Fitting a nanobody to an RNA-processing protein

A surface that mixes oily side chains with charged ones poses a chemical problem: a binder must cover the hydrophobic parts without cutting the charges off from water or another partner. The site here, on an RNA-processing protein from the TACK group of archaea, has proline and leucine close to aspartate and glutamate.

The target sequence, possibly a single domain: MYNCSLRCSSVIQLVIRLPNIIYRDYVQIPVERVGVLVGRGGSVKREIEDTYDVKLDVDSSTGRVCIELLDTSDPAKLLTVKNIIQAIGYGINPERALKIFSDEDSAIHVIDLKHEVGGSRNNLVRIKGRIIGERGKARRLIEELTGTAIAVSENAVAIAGKLENVEVARRAIEMLISGSPHSVVWRYLYAKRRQLKRRGFILWEPRQLPLEELEGEGEGEEGG

The starting nanobody: DVQLVESGGGLVQPGGSLRLSCAASGFTSGIQFMSWFRQAPGKEREFIGAINVASGSTYYADSEKGRFTISRDNSKNTLYLQMNSLRPEDTAVYYCAAYVWSSGRTTIGRKYWGQGTLVTVSS

In silico complex, binder last:
């Protein structure tokens, strides 16, 4: 991990007291996501800084983000900010990331698609297509049934939400990667959604009858 | 499978001392910070202080003016809170928290809470 000491050292010479900025950490995001992290007029960056009492130093040329905890009142703020920035970097909308990580039990899971498919570009494109579905329909259904946010990037899938929900969504995506028919995946998700509701992780359900829908849809819907 | 179990709470007279313990078990990934919080009846949970597990550095809320000391036994994965000169307003349920952040194929950033231990300061 490269520290931002060159910039922090310069700031230290300008800053009155170093002990009041006690902890630093770093997150790397793709350069093309820097604009999204900063937001129009710096609005997203400022919201993160104000909400979590941190200072963000975003290097637009490299995508490296230095996080300084300004107040020692709760070090969890630093870890939460790392999660938010990582989620945004993988393609999750800033508003969704901020909402998700306001919950203490939230997590992010990243599936490395190149590793899963052995580097085959044709398999990578096919697998991403299965996860996203026509006009994003499959991805949005997984998100709705699990209460998670999912972003599909060039080489990865990022899943953010409550940990229990993330694990269910991860399993569903792994089934798609392994070639399971979509109908099987939807049946799994509807069954798991019922379990998650019993434990208080999801507060409402789709209006349709899951069993009849699951048994009929998989065979006709995707055709392959 | 991370579990935090607080102990050492009880009834103590004003001016007394108590040492709380928080045993951490089930760890297979690195804890970044461990912290103490408290929640008095009818009040919001209040940060007391934290320790950076890697460096051993401790941090305290401004409201805790030297009466409380945080330490950790790395060999036993146990966090301690030494409380001295206790006052009735210190009566609360005391909670331990651990902050886990790791990177790799699976990136997990999570906060874990213990069940709490009750401290009552009363004559």
């Amino acid at each position: 991990m490269y520290n931002c000491s060159l910039r922090c050292s310069s700031v230290i010479q300008l800053v009155i007291r170093l002990p009041n900025i006690i902890y630093r950490d770093y997150v790397q995001i793709p350069v093309e996501r820097v604009g999204v992290l900063v937001g129009r007029g710096g609005s997203v960056k400022r919201e993160i800084e104000d909400t979590y009492d941190v200072k963000l130093d975003v290097d637009s040329s490299t995508g490296r983000v230095c996080i300084e905890l300004l107040d020692t009142s709760d070090p969890a703020k630093l870890l939460t900010v790392k999660n938010i920035i990582q989620a945004i970097g993988y393609g999750i909308n800033p508003e969704r990331a901020l909402k998700i990580f306001s919950d203490e039990d939230s997590a992010i899971h990243v599936i490395d698609l190149k590793h899963e498919v052995g580097g085959s570009r044709n398999n990578l494109v096919r697998i991403k297509g299965r996860i996203i579905g026509e006009r994003g329909k499959a991805r949005r259904l997984i998100e709705e049934l699990t209460g998670t946010a999912i972003a599909v990037s060039e080489n990865a899938v990022a899943i953010a939400g409550k940990l229990e929900n993330v694990e269910v969504a991860r399993r569903a995506i792994e089934m798609l990667i392994s070639g399971s028919p979509h109908s099987v995946v939807w049946r799994y998700l509807y069954a798991k959604r019922r379990q998650l509701k019993r434990r208080g992780f999801i507060l409402w359900e789709p209006r349709q009858l899951p069993l009849e829908e699951l048994e009929g849809e998989g065979e006709g819907e995707e055709g392959g | 499978d991370v579990q935090l179990v607080e102990s050492g709470g009880g009834l103590v007279q004003p001016g007394g001392s108590l040492r709380l313990s928080c045993a951490a078990s089930g760890f297979t990934s690195g804890i970044q910070f461990m912290s103490w919080f408290r929640q008095a009846p009818g009040k919001e949970r209040e940060f007391i202080g934290a320790i950076n597990v890697a460096s051993g550095s401790t941090y305290y809320a401004d409201s805790e003016k030297g009466r409380f000391t945080i330490s950790r036994d790395n060999s036993k994965n146990t966090l301690y809170l030494q409380m001295n000169s206790l006052r009735p307003e210190d009566t609360a349920v005391y909670y331990c928290a651990a902050y886990v952040w790791s990177s790799g194929r699976t990136t997990i950033g999570r906060k874990y809470w213990g069940q709490g231990t009750l401290v009552t300061v009363s004559s």

All structures and outcomes here are computed rather than measured, so real binding may differ. Numbering runs sequentially along each chain, not by an antibody scheme. Each candidate is made from the best design so far, called the template, and compared with it.

Problem: What does Gln32→Asn do in CDR1, the nanobody's first binding loop?

Solution: It comes out behind in the prediction, and the starting design remains the template. Gln32 rests against the target's Leu79, whereas the Asn32 candidate cannot be placed reliably. Asparagine keeps the amide but is one methylene shorter, so reach may matter here.

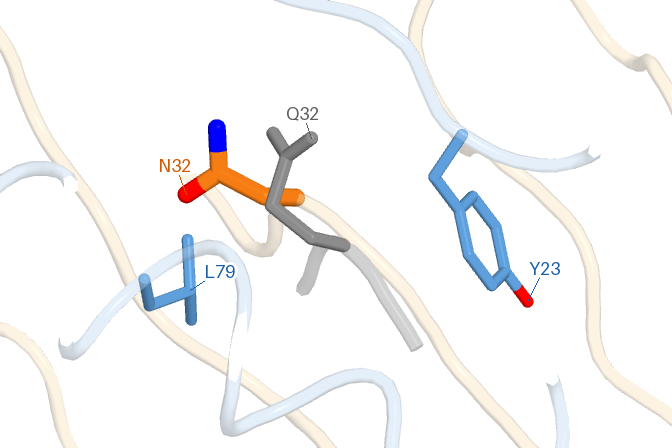
Gln32→Asn near target Tyr23 and Leu79, with the old side chain gray, the new one orange and target residues blue. The close-ups each come from a single predicted structure, whose polar contacts are dashed; the description keeps to bonds found in a majority of the models.

Problem: How do Thr106→Ile, Gly109→Asn and Lys111→Gln fare together in the third binding loop, CDR3?

Solution: The candidate is expected to be a much weaker binder and is dropped. In the template, Thr106 hydrogen-bonds to target His109, the Gly109 backbone bonds to target Asn83, and Lys111 forms a salt bridge with target Asp74. The substitutions remove a hydroxyl, a flexible glycine and a positive charge. Any of these losses could contribute, and the new binding geometry is uncertain.

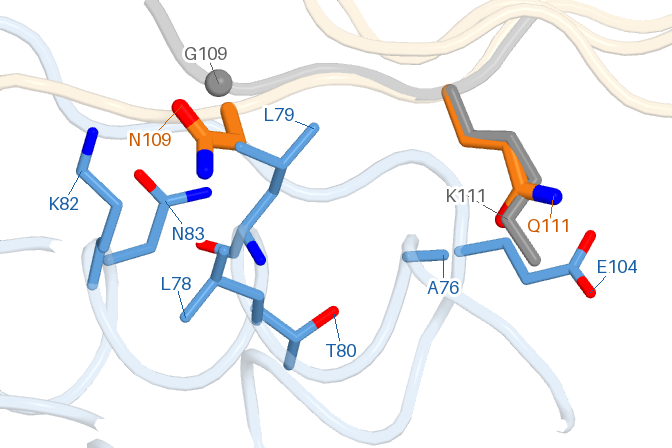
Gly109→Asn and Lys111→Gln, overlaid on the template's pose, near target Ala76, Leu79, Asn83 and Glu104.

Problem: What follows from Arg105→Asn, Thr106→Val and Lys111→Arg in the same loop?

Solution: The combination is predicted to improve binding and becomes the template. Arg111 keeps the salt bridge to target Asp74, adds one to Glu104 and lies against Ala76. Arginine's broad, charged tip plausibly spans these acids better than lysine's amine. Val106 gives up threonine's hydrogen bond to target His109, and position 105 only grazes the target before and after.

Elsewhere, binder Tyr59 gains a hydrogen bond to the target's Ser73 backbone, while binder Trp113 loses its packing against Glu104. Arg111 is an appealing explanation, but its effect is not isolated.

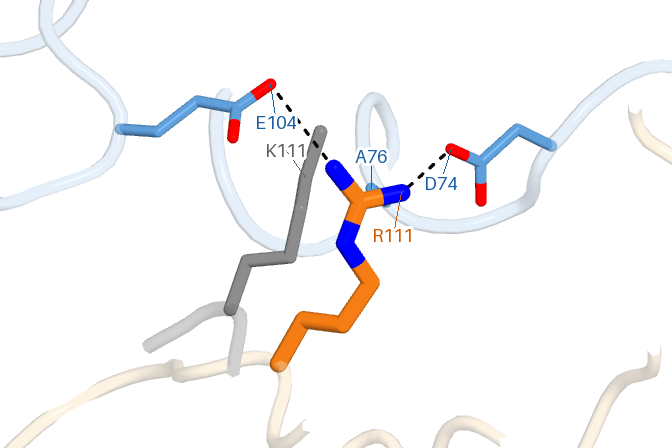
Lys111→Arg with target Asp74, Ala76 and Glu104.

Problem: What happens with Phe33→Leu in CDR1 and Tyr99→Met in CDR3?

Solution: This pair falls far behind in the prediction and is discarded. The template's Phe33 contacts target Tyr23, Pro75 and Leu78. Its Tyr99 covers target Pro75, Ala76 and Leu79 and hydrogen-bonds to Asp74. Both replacements are hydrophobic, yet no dependable complex emerges, suggesting that at least one position needs more than oiliness, perhaps a flat ring.

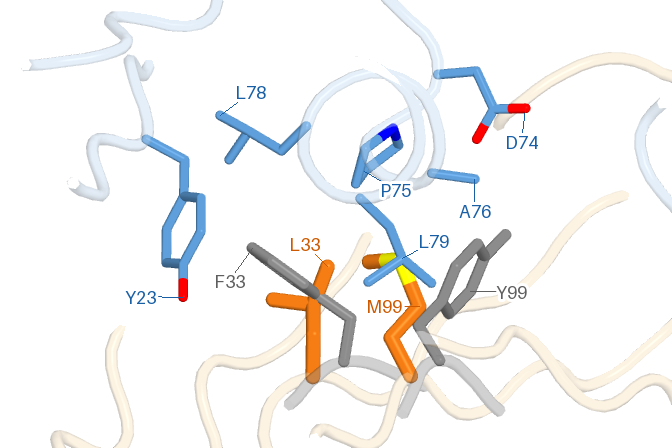
Phe33→Leu and Tyr99→Met beside target Tyr23, Asp74, Pro75 and Leu79.

Problem: What is the effect of Gly109→Ser alone in CDR3?

Solution: It is predicted to impair binding severely, so the template keeps glycine. Gly109 lightly brushes target Leu79 and Asn83. Serine makes a hydrogen bond to Asn83, but the nanobody shifts and its Tyr59 loses the bond to target Ser73. The local gain may come at the expense of the wider fit.

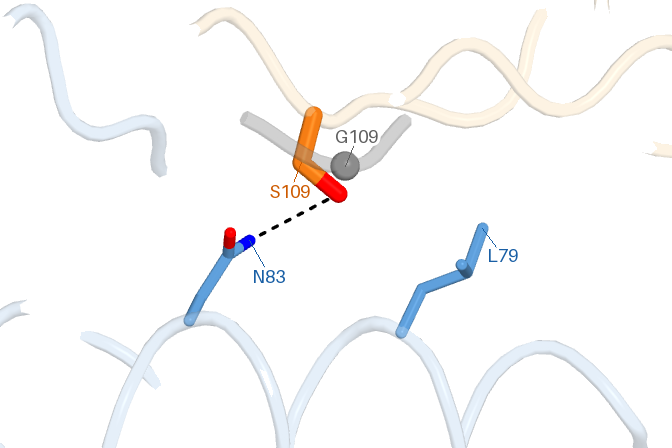
Gly109→Ser with target Leu79 and Asn83.

Problem: How does the template respond to Tyr99→Phe?

Solution: A much weaker binder is expected, and the template stands. Phenylalanine retains the ring but lacks the hydroxyl, the likely partner in Tyr99's hydrogen bond to target Asp74. That bond may be important in this template, although the candidate's placement is too uncertain to confirm it.

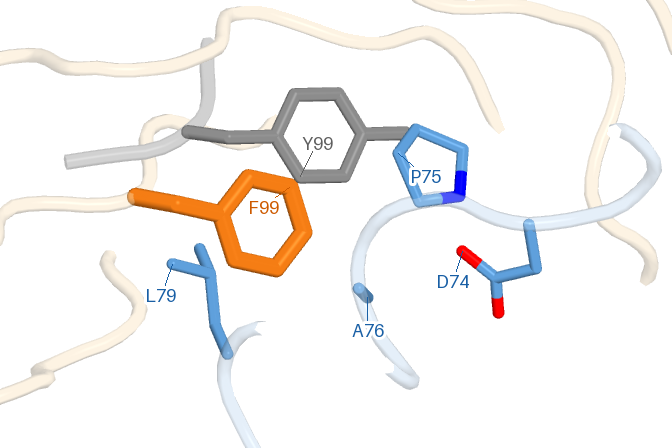
Tyr99→Phe with target Asp74, Pro75, Ala76 and Leu79.

Problem: What if Tyr99→Phe is paired with Trp101→Ile, also in CDR3?

Solution: The pair comes out far behind in the prediction and is set aside. The template's Trp101 lies across target Leu79, Lys82 and Gln86 and hydrogen-bonds to Asn83. Isoleucine is smaller and has no polar group, and the candidate finds no clear orientation. Since Tyr99→Phe already does badly alone, the cost of Ile101 is unknown.

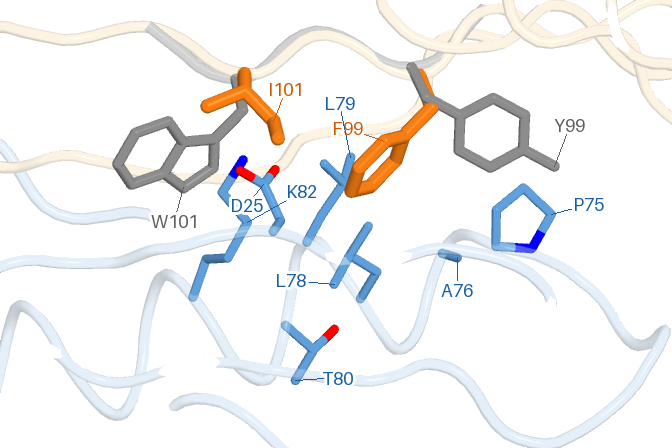
Tyr99→Phe and Trp101→Ile, overlaid on the template's pose, near target Pro75, Ala76, Leu79 and Lys82.

Problem: Where do Gln32→Ser, Arg110→Pro and Arg111→Thr leave the design?

Solution: They are predicted to impair binding greatly, and none is kept. In this template, Gln32 hydrogen-bonds to target Asp25 and Lys82, Arg110 skims target Leu79 and Leu163, and Arg111 pairs with the acids. The candidate shortens a CDR1 side chain, strips charge from CDR3 and constrains its backbone with proline. With no trustworthy structure, these effects cannot be untangled.

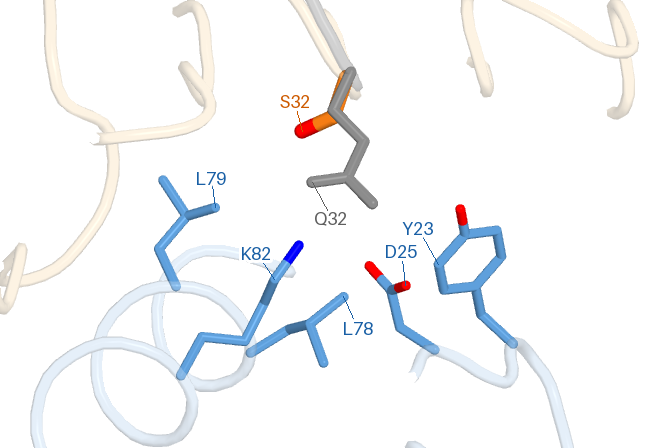
Gln32→Ser, overlaid on the template's pose, near target Asp25, Leu79 and Lys82.

Problem: What does Gln32→Ser do by itself?

Solution: It too lands far behind in the prediction, leaving the template unchanged. Its contacts are unresolved, but serine is probably too short to reach target Asp25 and Lys82 as glutamine does. Like the asparagine result, this suggests that length matters at position 32.

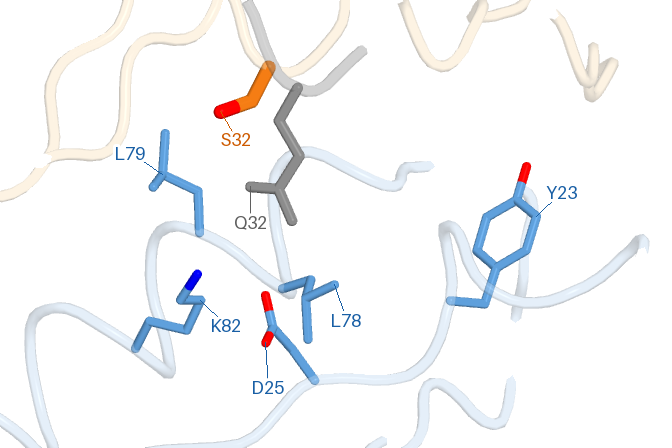
Gln32→Ser with target Tyr23, Asp25, Leu78, Leu79 and Lys82.

Problem: How does Arg110→Ile fare in CDR3?

Solution: The candidate is expected to bind much more weakly, so arginine stays. Arg110 makes only glancing contact with target Leu79 and Leu163, and the isoleucine version has no settled position. These contacts do not explain so large a loss, though charge or loop shape may be involved.

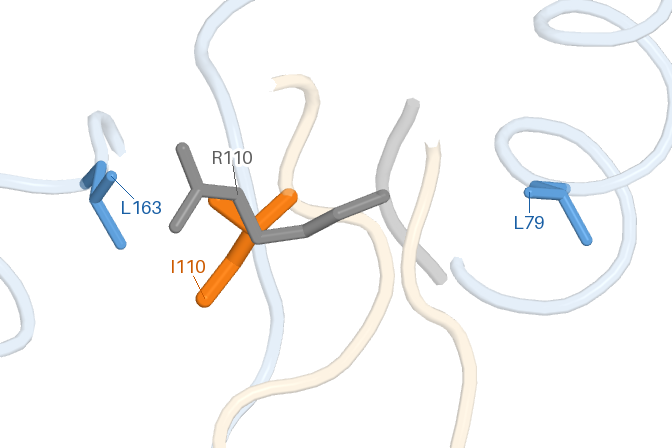
Arg110→Ile with target Leu79 and Leu163.

Problem: What comes of combining Phe33→Asn, Tyr99→Arg and Thr107→Gln?

Solution: Binding is predicted to suffer badly, and the candidate is dropped. Thr107, in CDR3, only brushes the target strand from Ala107 to His109, while Phe33 and Tyr99 cover the patch around target Pro75. Polar and charged replacements seem poorly suited to that oily surface, but no reliable geometry is available to check this.

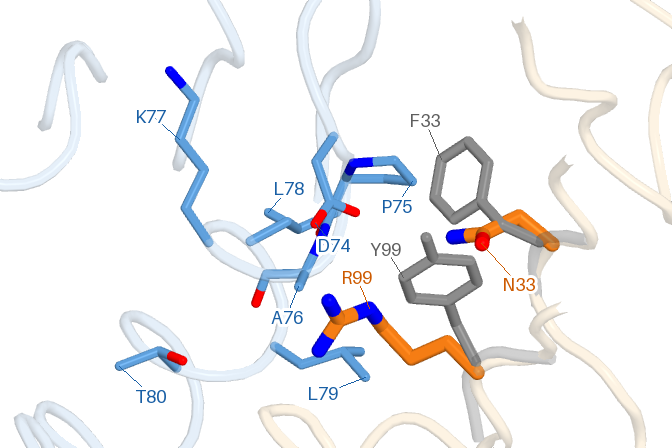
Phe33→Asn and Tyr99→Arg, overlaid on the template's pose, near target Asp74, Pro75, Ala76 and Leu79.

Problem: And what of Phe33→Trp with Tyr99→Arg?

Solution: This candidate also trails far behind in the prediction and is not retained. Its binding mode is unclear. Tryptophan may be too bulky for phenylalanine's place beside target Tyr23 and Pro75, or arginine may replace tyrosine's packing poorly. Neither substitution is tested alone.

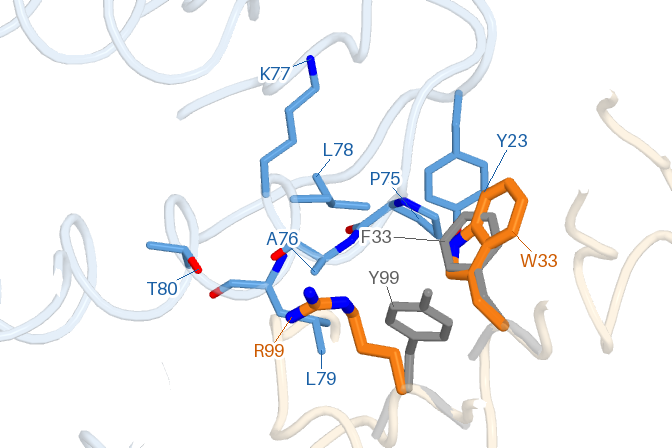
Phe33→Trp and Tyr99→Arg, overlaid on the template's pose, near target Tyr23, Pro75, Ala76 and Leu79.

Problem: What does Trp101→Tyr do in CDR3?

Solution: It comes out ahead in the prediction and becomes the template. Tyr101 keeps tryptophan's contact with target Leu79 but gives up those with Lys82, Asn83 and Gln86. Binder Gln32 and Phe33 now also press against Leu79, and Phe33 reaches target Ala76. Meanwhile, binder Phe37 loses contact with target Asp74, and binder Tyr59 with target Thr72 and Ser73. The smaller ring may let CDR1 settle more snugly against the helix.

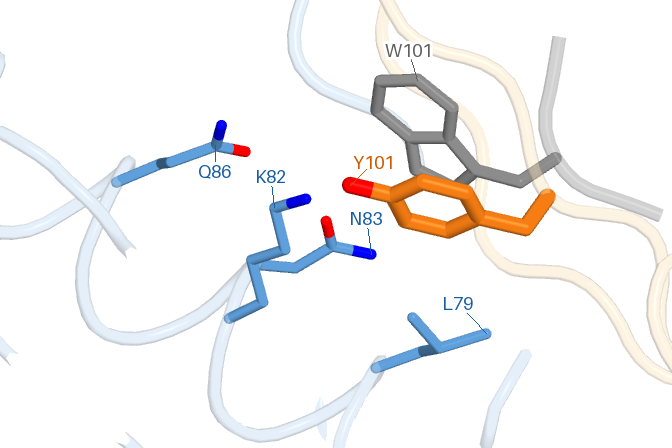
Trp101→Tyr, with the previous binder overlaid on the new pose, near target Leu79, Lys82, Asn83 and Gln86.

Problem: How do Tyr99→Phe and Gly109→Ser fare together on this template?

Solution: The candidate is expected to be a stronger binder, and both substitutions are kept. Phe99 sits against target Ala76 and Leu79, as Tyr99 does, and Ser109 preserves glycine's backbone hydrogen bond to the backbone of target Ser106. These unchanged contacts do not explain the gain.

Each substitution does badly alone on the earlier template, however, so context seems to matter. With Tyr101 present, Tyr99 no longer bonds to target Asp74, which may make its hydroxyl dispensable, and position 109 has a different partner. The two substitutions could also depend on each other.

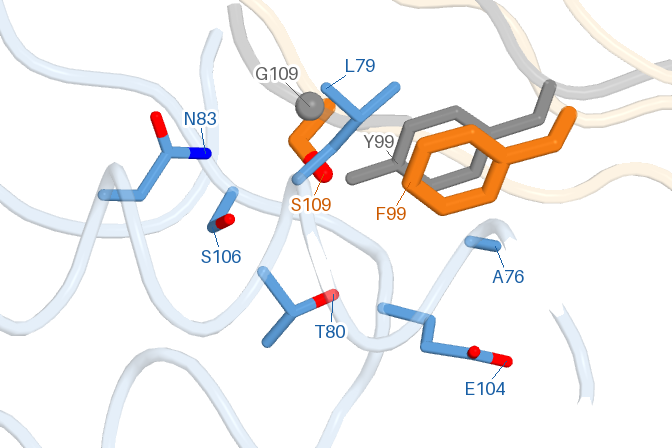
Tyr99→Phe and Gly109→Ser near target Ala76, Leu79, Asn83 and Ser106.

This last candidate is the best overall, far ahead of the start in the prediction and with a confidently modelled interface. It carries Tyr99→Phe, Trp101→Tyr, Arg105→Asn, Thr106→Val, Gly109→Ser and Lys111→Arg.

Its sequence: DVQLVESGGGLVQPGGSLRLSCAASGFTSGIQFMSWFRQAPGKEREFIGAINVASGSTYYADSEKGRFTISRDNSKNTLYLQMNSLRPEDTAVYYCAAFVYSSGNVTISRRYWGQGTLVTVSS

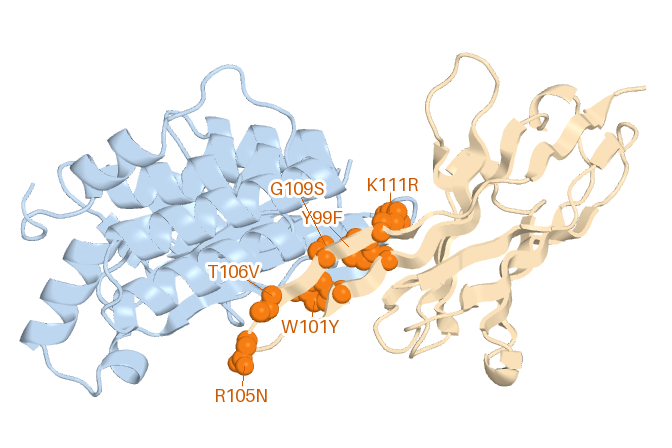
The final complex, with the target pale blue, the binder pale orange and side chains that differ from the start as orange spheres.

Against this target, the predictions favor aromatic cover for the helical patch of Pro75, Ala76 and Leu79, supplied by binder Phe33, Phe47, Tyr59, Phe99 and Tyr101. Beside it, they favor long, positively charged side chains: binder Arg111 pairs with target Asp74 and Glu104, and Arg110 with target Asp105 and Glu164. CDR3 also runs along a target strand, its Thr107 and Ser109 bonding backbone to backbone with target Ile108 and Ser106.

The predictions disfavor shortening binder Gln32, replacing the rings at 33 and 99 with nonaromatic side chains, and removing the charge at 110 or 111, although much of that evidence comes from combined substitutions. Finer choices depend on the surroundings: Phe99 and Ser109 are favored together alongside Tyr101, but neither is favored alone alongside Trp101.